Client: The target is [ribosomal protein bS18]-alanine N-acetyltransferase from Betaproteobacteria.

Target sequence: MSAQLKVEPVSLRFQKLAEHQLPAVVAIESSVYAFPWTHGNFRDSLYSAYDCIGAWHGDELVGYSVTMPALEEMHLLNLAVAKHWQGRGIGATILQHLIAEAGPTKCEVIYLEVRPTNIAGLRLYARFGFRQLGLRRDYYPAVTGREDALFLGLNIKASVPHAPR

Starting binder: MIIDIDEEAKKQKDILFEKNPRIKELLDKFVKEKGDLFRGLDRPFGEQYKASHFKKYLEENGISLKDVKEYGFLKGYLFQEAIRNELKK

Consultant: The structures and binding effects here are model predictions, and experiments might show something different.

Client: What does I2M/S52M do to the starting binder?

Consultant: The modelled interaction gets much weaker. In a loop, M2 keeps I2's contacts with target Q132 and G134 but loses L135. In helix 3, M52 lies against target S48 and A49 instead of Y50. Either change could be responsible, and the starting design remains the template.

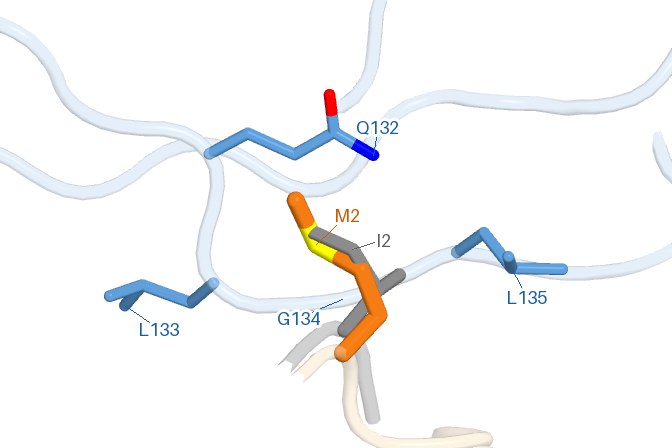
I2M beside target Q132, G134 and L135, with the old side chain gray, the new one orange and target residues blue. Only one of the repeated predictions is pictured each time, with dashes for its possible hydrogen bonds; the text follows the consensus of the predictions, so the two can differ.

Client: And Q48H/K75W?

Consultant: This mutant is predicted to strengthen binding and becomes the template. H48 keeps the glutamine's contacts and adds hydrogen bonds to target E113 and Y139. In helix 5, W75 gives up the lysine's salt bridge to target E72 but still covers A70 and L71, nonpolar residues that plausibly suit its ring. Binder K69 now pairs with that glutamate.

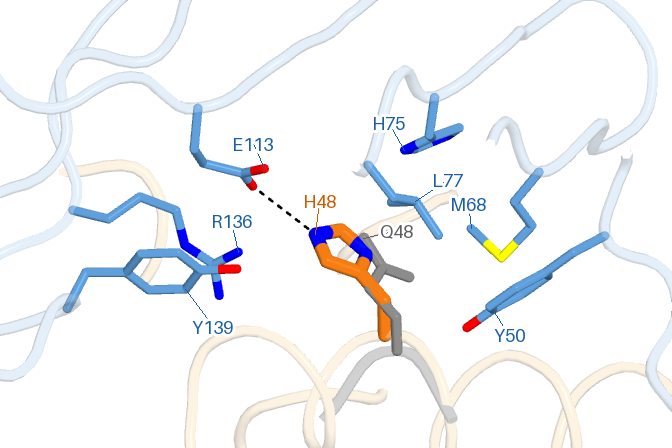
Q48H with target Y50, L77, E113 and Y139.

Client: What about F45A/G76R?

Consultant: It is a far poorer predicted binder. Binder F45 rests against target W37 and N41, whereas alanine only grazes the surface. R76 gains a salt bridge to target E73, but binder K69 and W75 lose contact with target L71. Lost packing may outweigh the new charge pair.

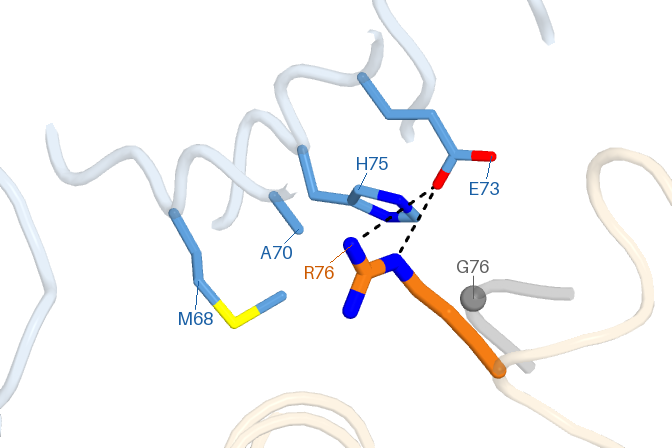
G76R among target M68, E73 and H75.

Client: How does Y49S/L65I fare?

Consultant: By the model, it is much less likely to bind. S49 keeps the backbone hydrogen bond to target Y50 but loses the tyrosine's packing against D44. In helix 4, I65 still touches target L71. The missing ring is a possible cause, as is the loss of binder E47's salt bridge to target R136.

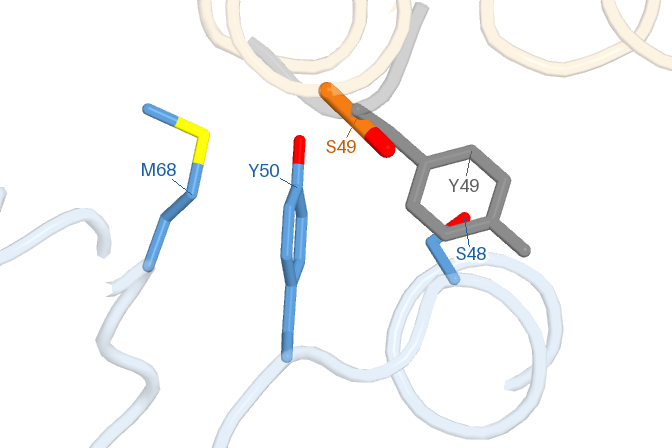
Y49S near target S48, Y50 and M68, with the old binder laid onto the new pose.

Client: What happens with S52Y/K55I?

Consultant: Predicted binding is essentially unchanged, so the template stays. Y52 spreads over target S48, A49, Y50 and M68, while I55 loses the lysine's faint contact with target A70. Binder H48 also loses its backbone bond to target Y50, so gains and losses may cancel.

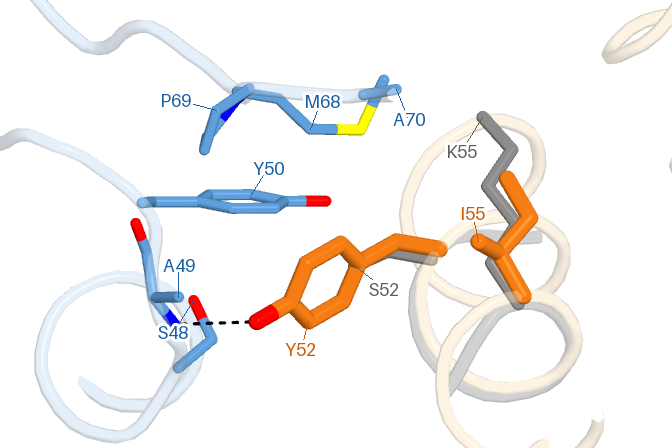
S52Y/K55I with target S48, A49, Y50, M68 and A70.

Client: And F45L/E47S?

Consultant: These changes are predicted to weaken binding sharply. The binder shifts, with L45 keeping target W37 but trading N41 for Y50 and L77. S47 cannot replace the glutamate's salt bridge to target R136, and binder H48 loses its bond to target E113. The disturbance thus extends along helix 3.

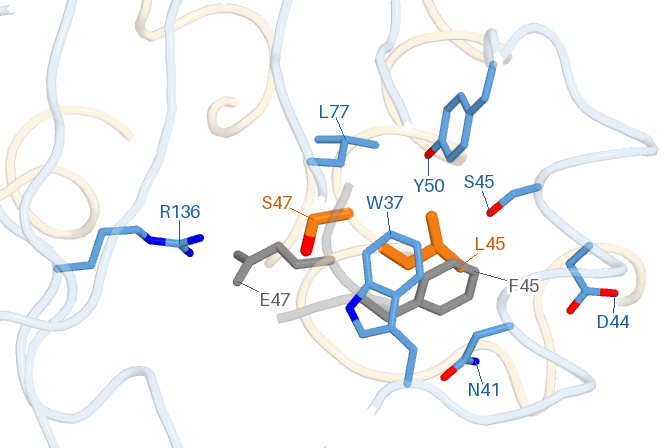
F45L/E47S with target W37, N41, Y50, L77 and R136.

Client: What does K55M/S64D do?

Consultant: The modelled interaction gets stronger, and both changes enter the template. M55 settles against target A70, which lysine only brushed; an uncharged, flexible chain probably suits that methyl group better. Loop position 64 has no lasting target contact before or after, though an indirect contribution is possible.

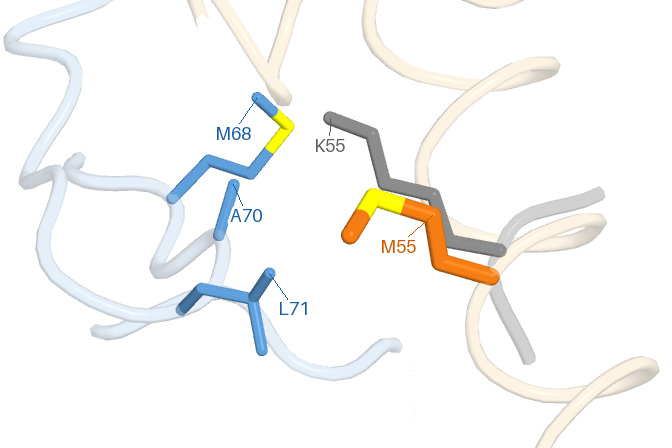
K55M beside target M68, A70 and L71.

Client: How about F45Y/L65V/Q80E?

Consultant: Predicted binding weakens greatly. Y45 keeps the ring contacts and adds a hydrogen bond to target N41's backbone, and V65 still touches target L71. The clearest loss is binder Q80's hydrogen bond to target R136. Glutamate might be expected to pair with arginine, but E80 makes no stable contact.

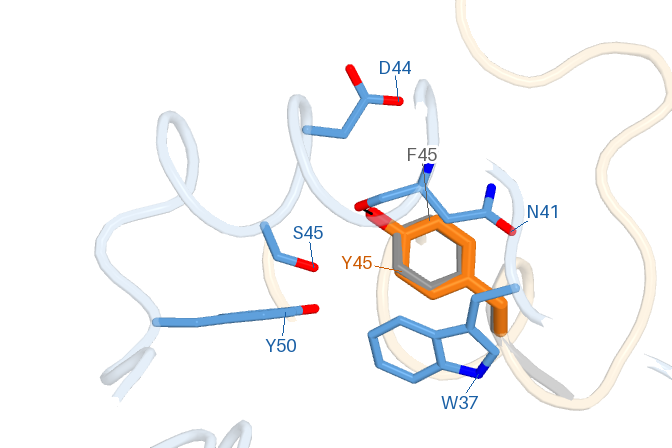
F45Y near target W37, N41 and S45.

Client: And D6N/L65Y?

Consultant: This is a poorer predicted binder. In helix 1, N6 reduces a salt bridge with target R136 to a neutral hydrogen bond, and binder E47 loses its bridge to the same arginine. Y65 still lies against target L71. Leaving the arginine without either acidic partner may be the cost.

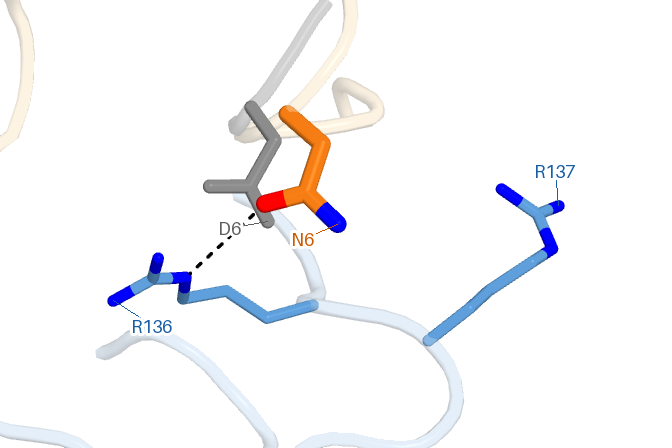
D6N beside target R136 and R137.

Client: What about I3L/H53S/W75T?

Consultant: The mutant is less likely to bind, by the model. L3 preserves the backbone pairing with target L135, and S53 loses only a glancing contact with target S48. T75 hardly reaches the surface that tryptophan covers, target A70, L71 and E73, making the smaller side chain the likeliest cause.

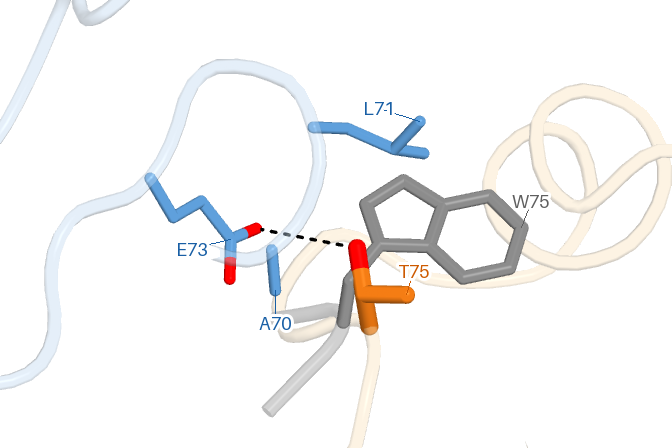
W75T with target A70, L71 and E73.

Client: How does P44I/F45V do?

Consultant: The modelled interaction becomes far weaker. I44 still meets target Y139 and Y140, and V45 still meets W37 and N41, so their contacts explain little. Binder H48 does lose its bond to target E113. Replacing proline and a ring with two beta-branched residues may unsettle helix 3.

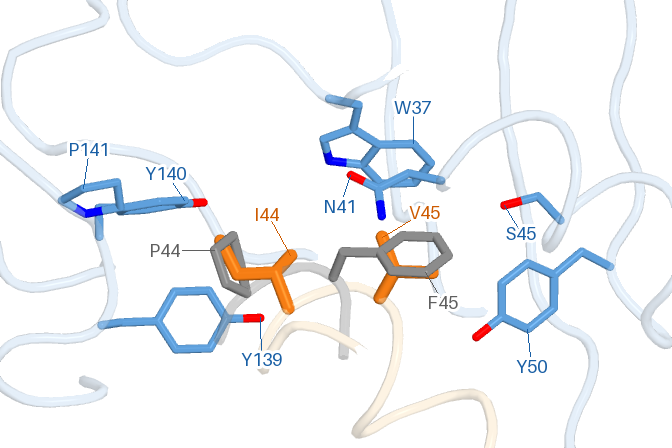
P44I/F45V with target W37, N41, Y139 and Y140.

Client: And F45M/E47T?

Consultant: It is predicted to weaken binding substantially. M45 leaves target W37 and only skims nearby residues, while T47 replaces the salt bridge to target R136 with marginal contacts. Aromatic packing and a charge pair disappear together, so their costs cannot be separated.

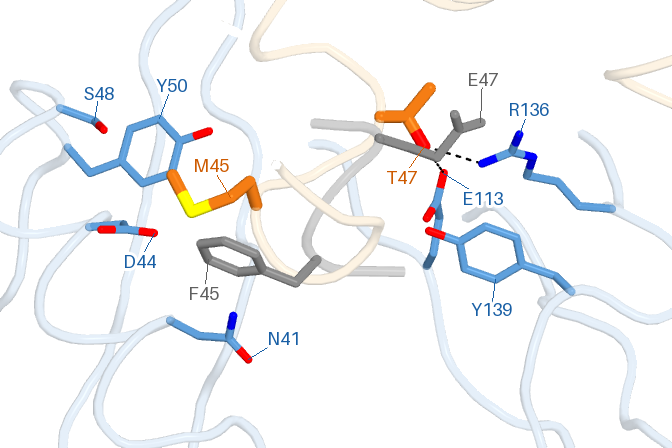
F45M/E47T near target N41, Y50, R136 and Y139.

Client: What comes of R39K/K66S/G76I?

Consultant: It is a better predicted binder, and all three changes carry forward. Loop position 39 stays off the target, and S66 drops a faint contact with target L71. I76 exchanges glycine's backbone bond to target E73 for light contacts with M68, A70 and H75. Binder H48 regains its backbone bond to target Y50, while binder Y77 loses its bond to target E113. These contacts offer no clear explanation, though replacing glycine might steady helix 5.

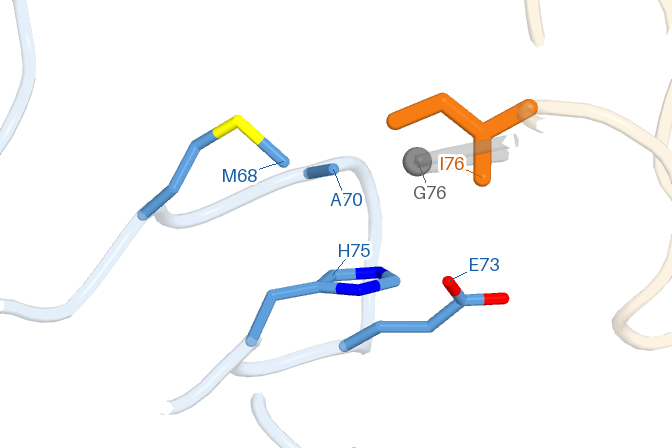
G76I among target M68, A70, E73 and H75.

Client: What about I5T/F45Y?

Consultant: Predicted binding holds about level, and the template stays. T5 keeps the backbone pairing with target L135 but loses isoleucine's packing, including against F151. Y45 retains target W37 and N41 and hydrogen bonds to N41 and S45. The two effects may offset each other; tyrosine is evidently tolerable in this combination.

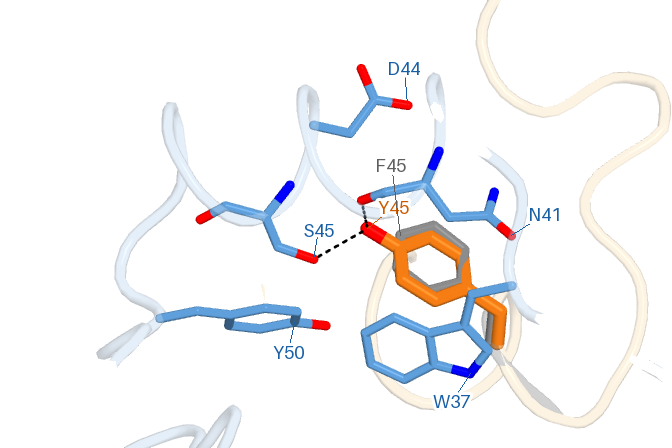
F45Y with target W37, N41, D44 and S45.

Client: And I2V/F45I?

Consultant: The modelled interaction is about as strong as before, so neither is kept. V2 touches target L135 as well as Q132 and G134. I45 holds target W37 and N41 but loses D44. In this setting, position 45 can apparently manage without an aromatic ring.

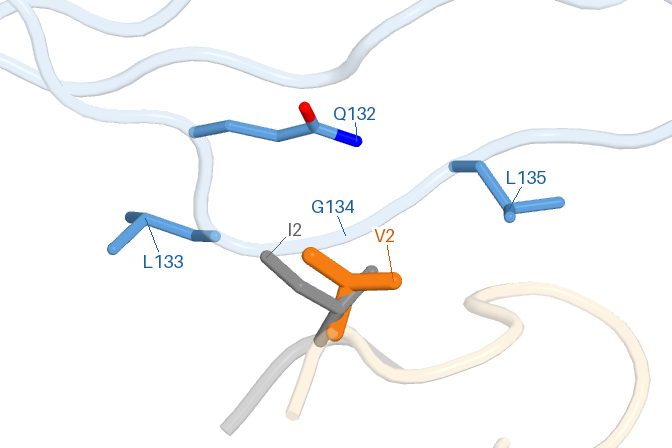
I2V beside target Q132, G134 and L135.

Client: How does D6E/R43A/Y77F fare?

Consultant: It is about equally likely to bind, by the model, and is not adopted. E6 keeps the salt bridge to target R136, and F77 still lies against R136 and F151. A43 removes a positive charge near that arginine while retaining target Y139. Any relief may be offset by binder E47 losing its salt bridge.

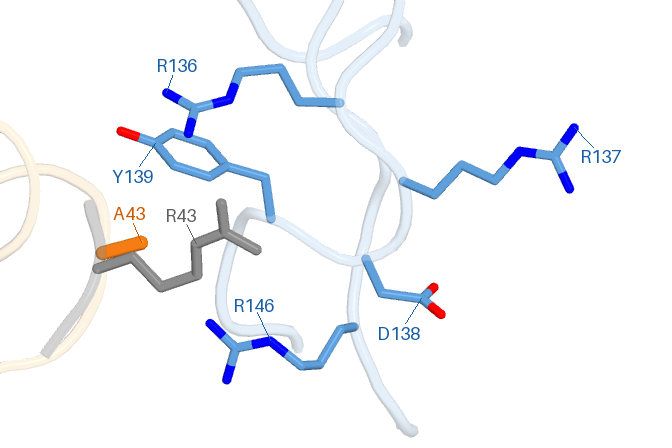
R43A near target R136, Y139 and R146.

Client: What about I5L/F73M?

Consultant: Predicted binding barely moves, and the template stands. L5 keeps the backbone pairing with target L135 and contacts with R136 and F151. Loop residue M73 covers target Y111, L133 and F151 as phenylalanine does. Both sites seem to accept another sizeable nonpolar residue.

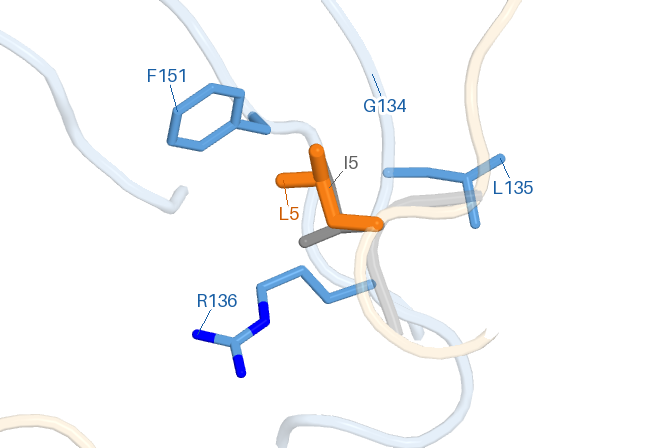
I5L with target G134, L135, R136 and F151.

Client: Which design is best overall?

Consultant: The template carrying R39K/Q48H/K55M/S64D/K66S/K75W/G76I. It is a far better predicted binder than the start, with a confidently modelled interface.

Final binder: MIIDIDEEAKKQKDILFEKNPRIKELLDKFVKEKGDLFKGLDRPFGEHYKASHFMKYLEENGIDLSDVKEYGFLWIYLFQEAIRNELKK

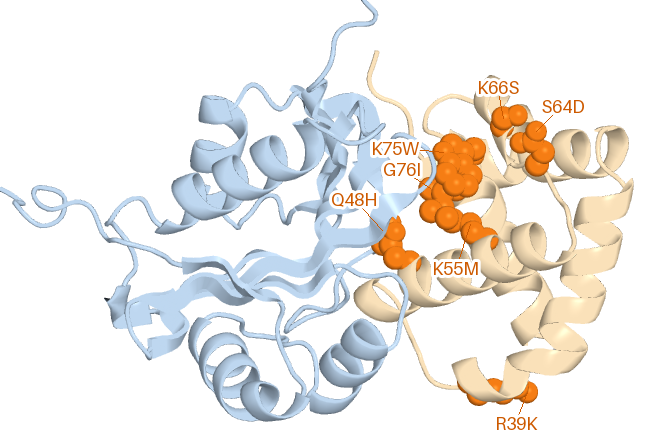
The final complex, with the target pale blue, the binder pale orange and side chains that differ from the start as orange spheres.

Client: What does this target want from a binder?

Consultant: Since changes come in groups, individual preferences are inferences. The predictions favor backbone pairing from binder positions 3 and 5 to the target's L133–L135 strand, with nonpolar residues at binder 5 and 73 and a ring at 77 around target F151. Target R136 appears to want acidic partners at binder 6 and 47, plus glutamine at 80.

In helix 3, they favor P44 against target Y139 and Y140, and a bulky residue at 45 against target W37 and N41: phenylalanine, or in some combinations tyrosine or isoleucine. Binder H48 supplies a hydrogen bond to target E113, and binder Y49 packs against target D44. Around target A70 and L71, binder M55 and W75 are favored over lysines, with isoleucine alongside at 76.

The predictions argue against shrinking binder 45, 49 or 75 to small residues, or removing the acid at 6 or 47. Replacing binder L65 also warrants caution, since each substitution there appears in a poorer predicted binder. An added salt bridge or extra packing is no assurance of a predicted gain when existing contacts are lost.